Minibinder design against an Altiarchaeales leucine-rich repeat protein

The target was a leucine-rich repeat domain-containing protein from an Altiarchaeales archaeon.

Target sequence: MKTVSPDDARGLILSGKAPSGLHVEGYLYLHGCTSINSLPEGLHVGGYLYLVGCTSLKSLPEGMHVRGSLYLFKCTSLKRLPYSIHVGGSILCDPELIENLPYEDLPLYMGLKWDNQKTFDKRLEGAL

Starting binder sequence: QKTERERNDEIIDKVVRKMNIFVYNEMKNMTEEEIKKEAEKLEKEAKDILEKRNLTPLQREFLEDVLEDVLELVEERLEELKQ

All structures and binding outcomes described here came from computation, and none was measured.

1. Asn20→Val changed a residue in the binder's first helix that hydrogen-bonded to target Tyr50 and lay against target Tyr50, Tyr71 and Phe73. The modelled interaction got weaker than in the starting design, which remained the parent. Valine kept Tyr71 and Phe73 but lost Tyr50, probably because its short, nonpolar side chain could neither reach the ring nor bond to its hydroxyl. Binder Asp9 and Ile12 also left target Tyr48.

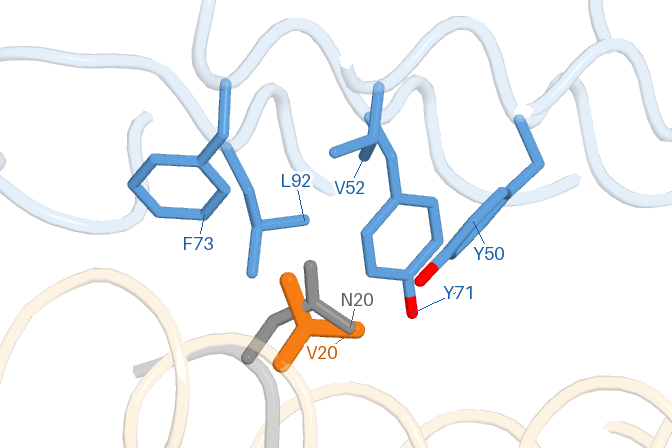
Binder Asn20→Val among target Tyr50, Tyr71 and Phe73, with the old side chain in gray, the new one in orange and target residues in blue. Here and below, any dashes link polar atoms that lie close in one sampled model; the description keeps to bonds found in a majority of the models.

2. Glu6→Lys reversed the charge at a first-helix position with no consistent target contact. The mutation was predicted to be tolerated, without gain, and was not kept. Lysine found no partner either. Binder Glu61 no longer sat near the like-charged target Asp7, to no evident benefit.

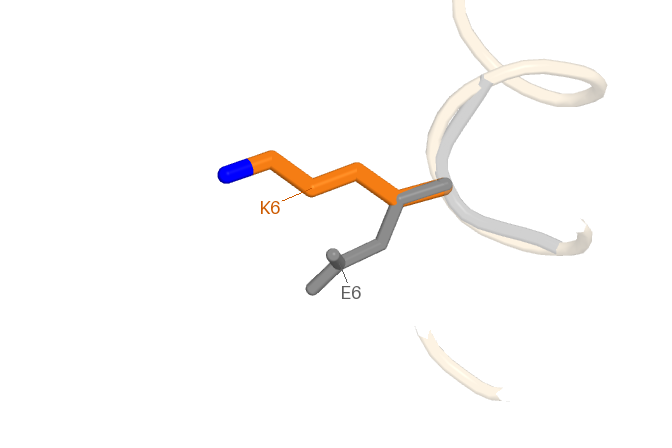
Binder Glu6→Lys, with the old binder overlaid on the new pose and no target residue near enough to draw.

3. Glu6→Met + Phe62→Leu altered that same free position and a third-helix ring that rested on target Tyr27, Tyr29, Tyr48 and Tyr50. The calculation disfavored the pair. Met6 stayed clear of the target, Leu62 missed Tyr50, and binder Asp9 parted from Tyr48. Leucine may have covered the tyrosine patch less well than a flat ring, though it was not tried alone.

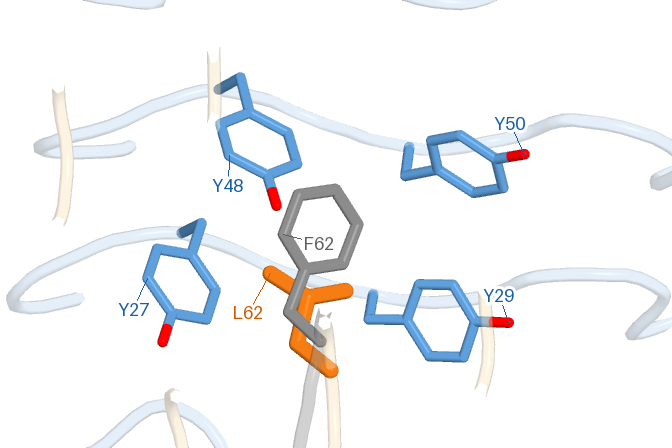
Binder Phe62→Leu with target Tyr27, Tyr29, Tyr48 and Tyr50.

4. Asp9→Gln + Phe62→Trp enlarged that ring and replaced a first-helix aspartate that touched and hydrogen-bonded to target Tyr48. This was predicted to be severely damaging. The binder could not be placed reliably, leaving no contacts to interpret. Tryptophan may have crowded the tyrosines, but either mutation could have been responsible.

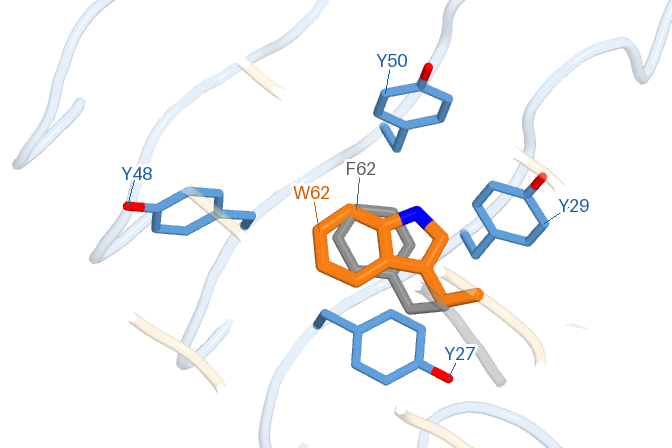
Binder Phe62→Trp beside target Tyr27, Tyr29, Tyr48 and Tyr50.

5. Asp13→Glu + Phe62→Tyr added a hydroxyl to the same ring and lengthened a first-helix acid that lay on target Tyr48 and hydrogen-bonded to target Ser69 and Tyr71. Together they were expected to hurt. Glu13 kept those contacts, while Tyr62 held only target Tyr29 and Tyr50. Binder Arg17 gained a bond to Ser69, and Tyr48 lost its bond to binder Asp9 and its contact with binder Ile12. The added hydroxyl may have displaced the ring.

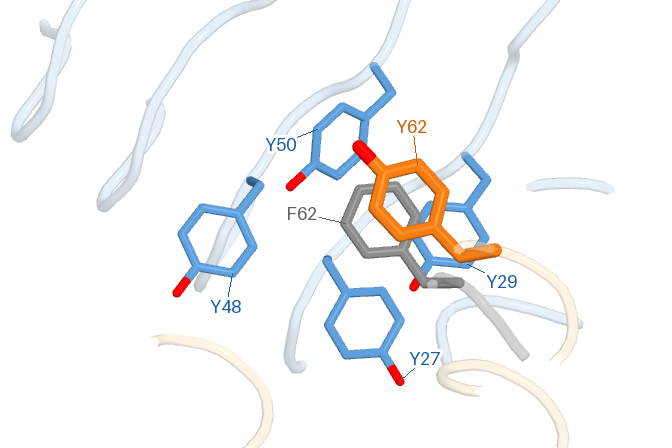
Binder Phe62→Tyr and target Tyr27, Tyr29, Tyr48 and Tyr50.

6. Tyr24→Asp replaced a first-helix ring that lay across target Val52, Phe73 and Lys74. The modelled interaction became far weaker, and no dependable bound arrangement emerged. A short, charged side chain was probably a poor cover for valine, phenylalanine and the hydrocarbon stem of lysine. As a single mutation, it pointed to Tyr24 as an anchor.

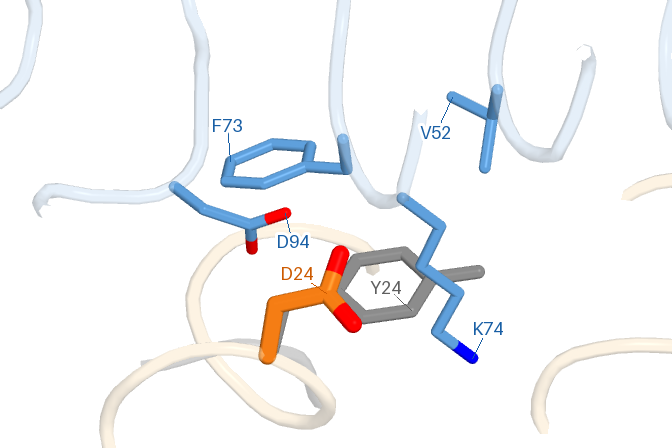
Binder Tyr24→Asp with target Val52, Phe73, Lys74 and Asp94.

7. Asp9→Ile + Asp69→Thr removed two acids, the first bonded to target Tyr48 and the second, in the third helix, touching and bonded to target His31. The calculation strongly disfavored the result. Ile9 still lay on Tyr48 and bonded to it through the backbone, while Thr69 bonded to target Tyr29 in place of His31. Losing the histidine's partner may have mattered, but these modest shifts did not fully explain so large a decline.

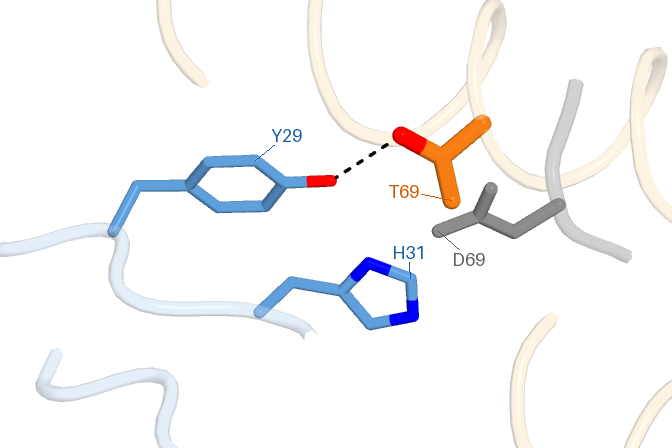
Binder Asp69→Thr near target Tyr29 and His31.

8. Asp13→Glu + Asn20→Gln added one carbon each to the acid at target Tyr48, Ser69 and Tyr71 and the amide at target Tyr50, Tyr71 and Phe73. The combination was predicted to be damaging. Gln20 retained the asparagine's partners, Glu13 lost Ser69, and binder Asp9 and Ile12 left Tyr48, with Asp9 moving to target Tyr27. The longer amide may have fitted less comfortably, although the contacts gave no clear cause.

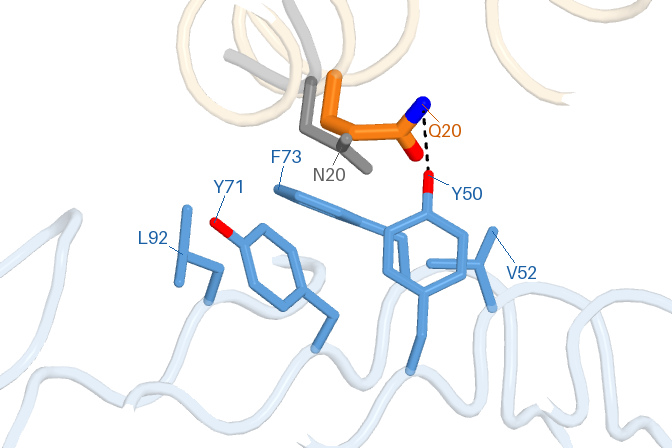
Binder Asn20→Gln among target Tyr50, Tyr71 and Phe73.

9. Asp9→Glu extended the acid that touched and hydrogen-bonded to target Tyr48. The modelled interaction stayed about the same, and the parent was retained. Glu9 lay against Tyr48 without the hydrogen bond, suggesting that this bond contributed little. Binder Glu61 also moved away from target Asp7.

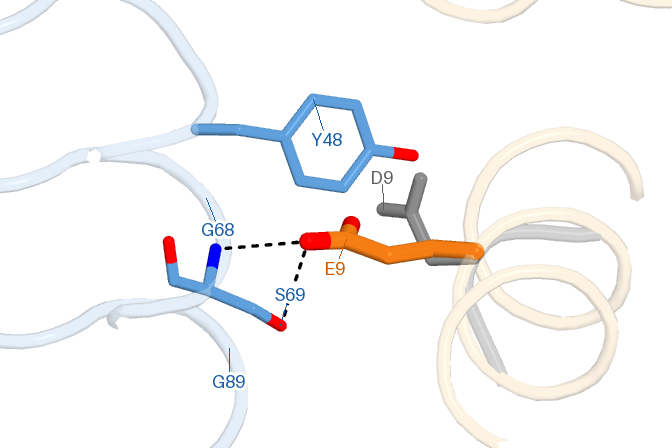
Binder Asp9→Glu near target Tyr48 and Ser69, with the old binder overlaid on the new pose.

10. Asn25→Gln + Val66→Tyr changed a first-helix contact with target Phe73 and a third-helix contact with target Tyr50. The pair was expected to hurt badly. No trustworthy placement of the binder resulted. A tyrosine might not have fitted where the compact valine met Tyr50, but its effect could not be separated from that of Gln25.

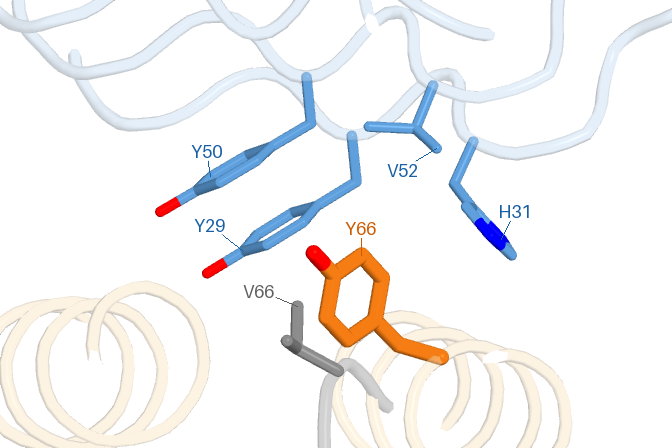
Binder Val66→Tyr with target Tyr29, His31, Tyr50 and Val52.

11. Asp9→Val + Arg17→Pro replaced the first-helix partners of target Tyr48 and Leu92, respectively. This trial was heavily disfavored by the calculation, and the binder's position was left uncertain. Proline lacks the backbone hydrogen that helical bonding requires, so distortion of the helix was a plausible cause, though Val9 may have contributed.

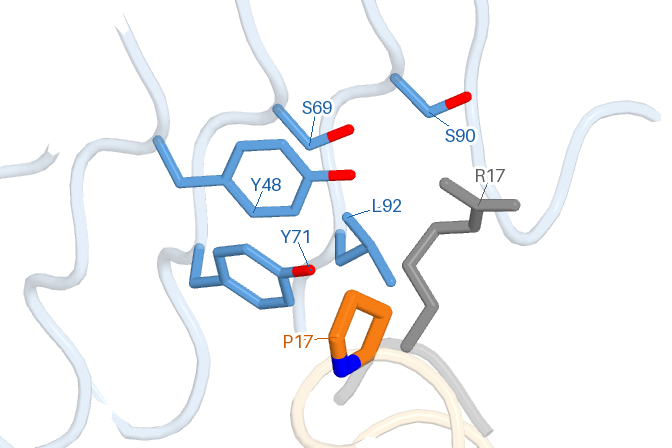
Binder Arg17→Pro beside target Ser69, Tyr71 and Leu92.

12. Gln59→Arg put a positive charge at a third-helix site with no lasting target contact. The modelled interaction weakened. Arginine only grazed target Tyr27, while binder Asp9 and Ile12 came off target Tyr48. The new charge found no acidic partner on the target, but the reason for the decline remained unclear.

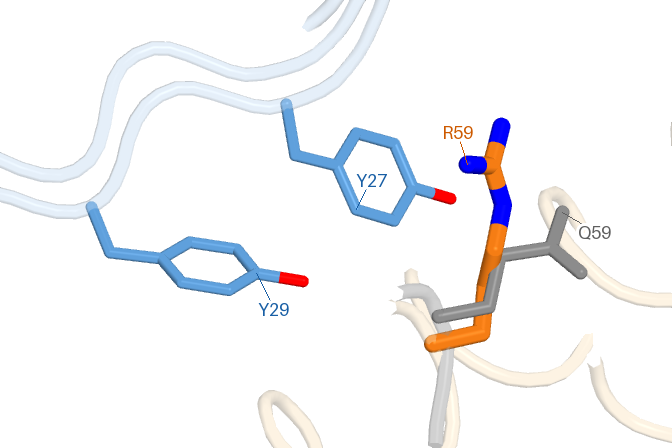
Binder Gln59→Arg near target Tyr27 and Tyr29.

13. Asp13→Asn + Gln59→Tyr neutralized the acid at target Tyr48, Ser69 and Tyr71 and placed a ring at the same unengaged third-helix site. The mutations were predicted to be damaging. Asn13 kept both hydrogen bonds but lost Tyr48, which Tyr59 now touched, and binder Asp69 separated from target His31. The new ring contact may not have repaid these losses.

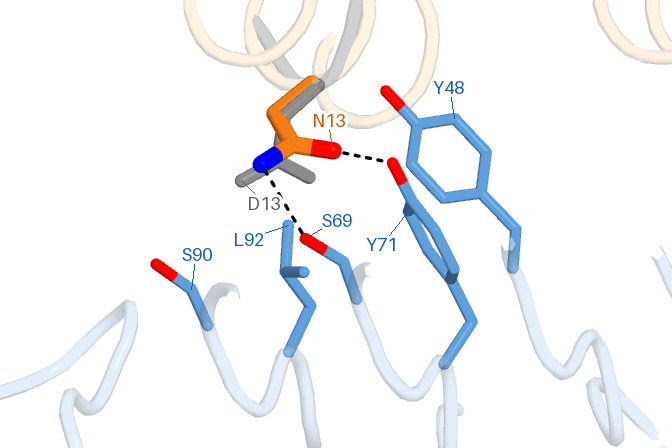
Binder Asp13→Asn with target Tyr48, Ser69 and Tyr71, the old binder overlaid on the new pose.

14. Asp13→Glu alone lengthened the acid that met target Tyr48, Ser69 and Tyr71. The modelled interaction got much stronger, and this design became the parent. Glu13 gave up Ser69 but lay against both tyrosines while still bonding to Tyr71, so the extra carbon probably improved the packing. Binder Arg17 took over Ser69, binder Leu58 reached target Asp7, and binder Asp9 and Ile12 left Tyr48, with Asp9 settling on target Tyr27. Those older Tyr48 contacts thus appeared dispensable. The result also implicated Tyr62 and Gln20 in trials 5 and 8, where each had outweighed the benefit of Glu13.

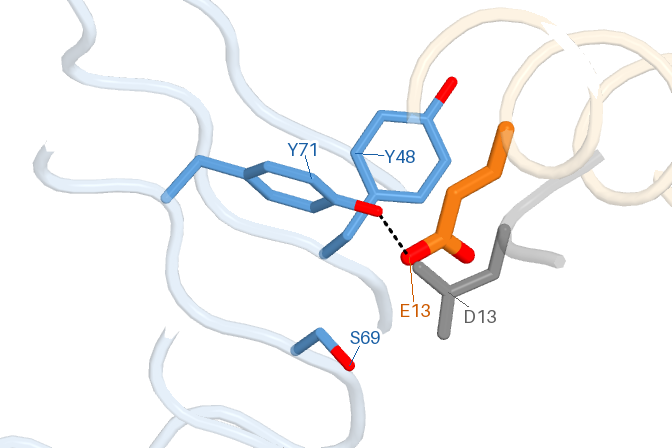
Binder Asp13→Glu among target Tyr48, Ser69 and Tyr71.

15. Asn25→Ile + Leu58→Tyr changed an asparagine that in this parent only brushed target Asp115, and a third-helix leucine resting on target Pro6, Asp7 and Tyr29. The calculation favored the pair, and both were carried forward. Ile25 lay against target Phe73. Tyr58 kept the leucine's partners, added target Arg10 and Tyr27, and hydrogen-bonded to the backbone of Tyr29. Binder Asp69 also gained a bond to target His31. Either the nonpolar cover for Phe73 or the larger, hydrogen-bonding ring could have supplied the gain.

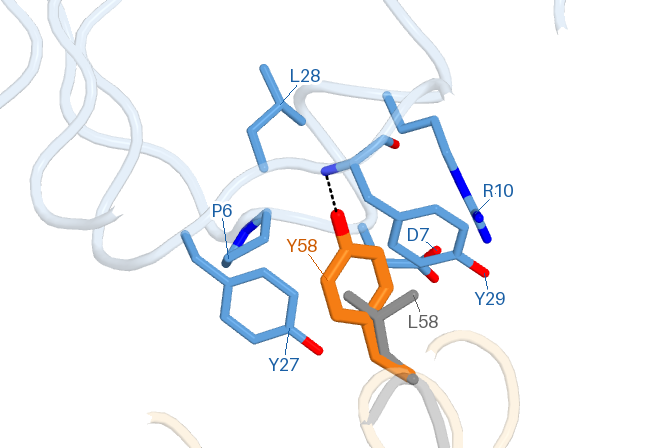
Binder Leu58→Tyr with target Pro6, Asp7, Arg10, Tyr27 and Tyr29.

16. Glu13→Met + Arg17→Tyr removed two charges: the glutamate on target Tyr48 and Tyr71, and the arginine that bonded to target Ser69 and touched target Tyr71 and Leu92. The exchange was predicted to be advantageous and gave the new parent. Met13 lost the hydrogen bond to Tyr71 but contacted target Tyr27, Tyr48, Tyr50 and Tyr71. Tyr17 kept Leu92 and bonded to target Asp115. Among other shifts, binder Asp9 bonded to target Tyr29 and binder Tyr58 to the backbone of Tyr27, while binder Glu61 lost a salt bridge with target Arg10. Flexible, nonpolar methionine plausibly suited the aromatic cluster, although neither mutation was isolated.

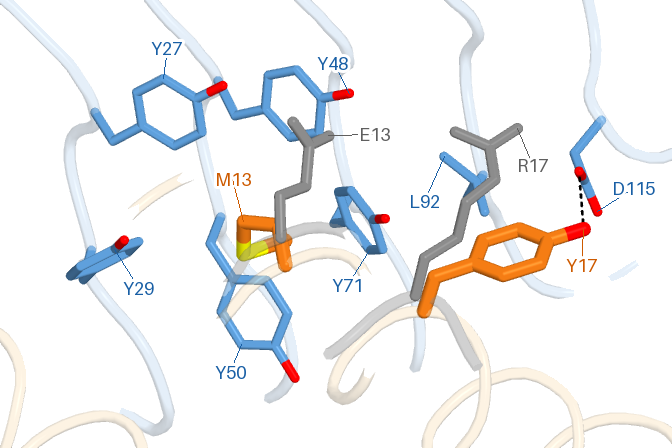
Binder Glu13→Met + Arg17→Tyr with target Tyr27, Tyr48, Tyr50, Tyr71, Leu92 and Asp115.

17. Arg5→Asn + Glu10→Pro altered two peripheral first-helix residues, Arg5 skimming target Pro6, Glu25 and Gly26, and Glu10 just reaching target Tyr27. These were expected to hurt greatly. Asn5 had no regular contact, and Pro10 still grazed Tyr27. Binder Met13 lost target Tyr50, and binder Tyr58 and Asp65 lost bonds to target Tyr27 and His31, although the Glu61 salt bridge returned. Proline may have bent the helix and disturbed the wider interface.

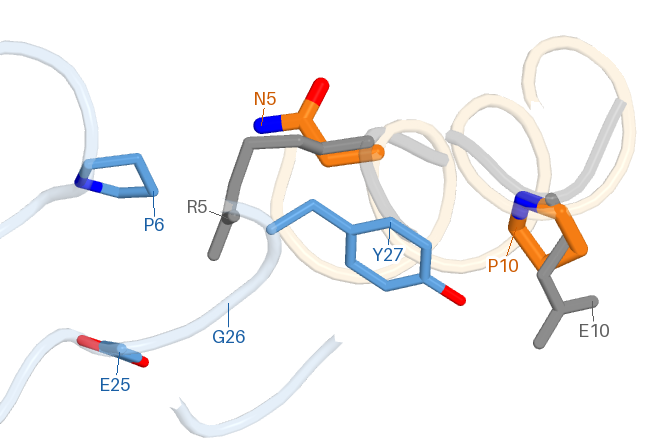
Binder Arg5→Asn + Glu10→Pro near target Pro6, Glu25, Gly26 and Tyr27.

18. Arg5→Asn + Asp9→Met shortened the same peripheral arginine and replaced the aspartate that lay on target Tyr27 and bonded to target Tyr29. The modelled interaction got weaker, so the parent stood. Asn5 again had no steady partner, and Met9 kept Tyr27 without the Tyr29 bond. Binder Met13 lost target Tyr50, and target His31 lost its contact with binder Phe62 and its bond to binder Asp65. New polar contacts from binder Glu61, Asp65 and Asp69 apparently did not compensate. Either mutation could have caused the rearrangement.

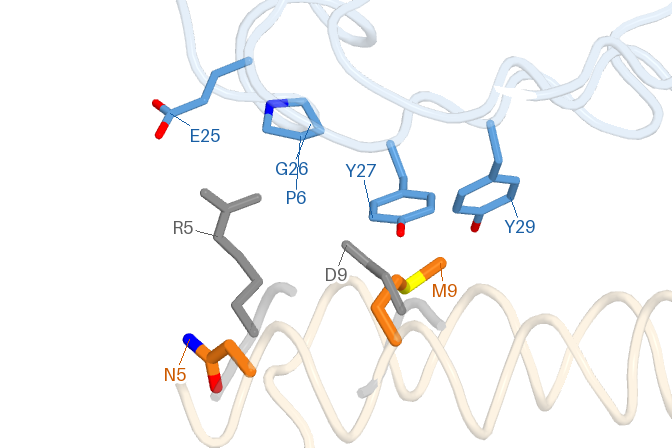
Binder Arg5→Asn + Asp9→Met with target Pro6, Glu25, Gly26, Tyr27 and Tyr29.

The best design came from trial 16 and carried Asp13→Met + Arg17→Tyr + Asn25→Ile + Leu58→Tyr. Its predicted interaction was far stronger than that of the starting design, and its interface was modelled with confidence.

Final binder sequence: QKTERERNDEIIMKVVYKMNIFVYIEMKNMTEEEIKKEAEKLEKEAKDILEKRNLTPYQREFLEDVLEDVLELVEERLEELKQ

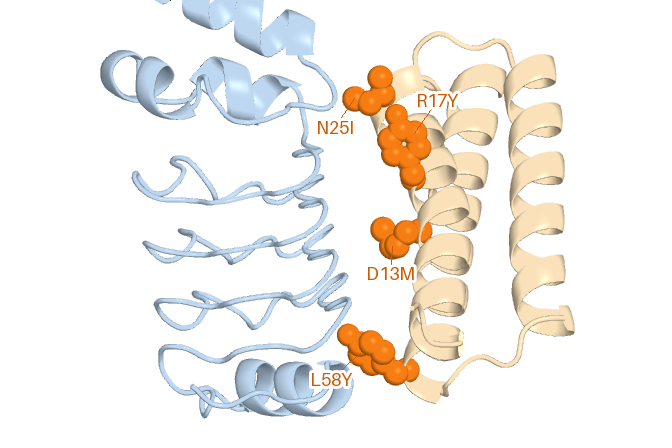
The whole final complex, with the target in pale blue, the binder in pale orange and side chains that differ from the start as orange spheres.

The predictions favored a binder that covered the target's tyrosine-rich loops with aromatic and nonpolar side chains, supported by well-placed hydrogen bonds. On the first helix, position 13 did best with a long, flexible side chain against target Tyr48 and Tyr71: glutamate over aspartate, and then methionine paired with a Tyr17 that reached target Leu92 and Asp115. Position 20 suited a short amide bonding to target Tyr50. Binder Tyr24 covered target Val52, Phe73 and Lys74, with Ile25 adding to the Phe73 contact, and binder Asp9 bonded to target Tyr29.

On the third helix, the favored arrangement had Tyr58 lying on target Pro6 and Asp7 and bonding to the target backbone, an unsubstituted Phe62 ring over target Tyr29 and Tyr50, a compact Val66 beside it, and an acid, finally Asp65, partnering target His31.

The calculations argued against aspartate at binder position 24, valine or glutamine at 20, arginine at 59 and tyrosine at 62. With less certainty, since these appeared only in pairs, they also disfavored proline in the first helix, leucine or tryptophan at 62, tyrosine at 66, threonine at 69 and asparagine at 5.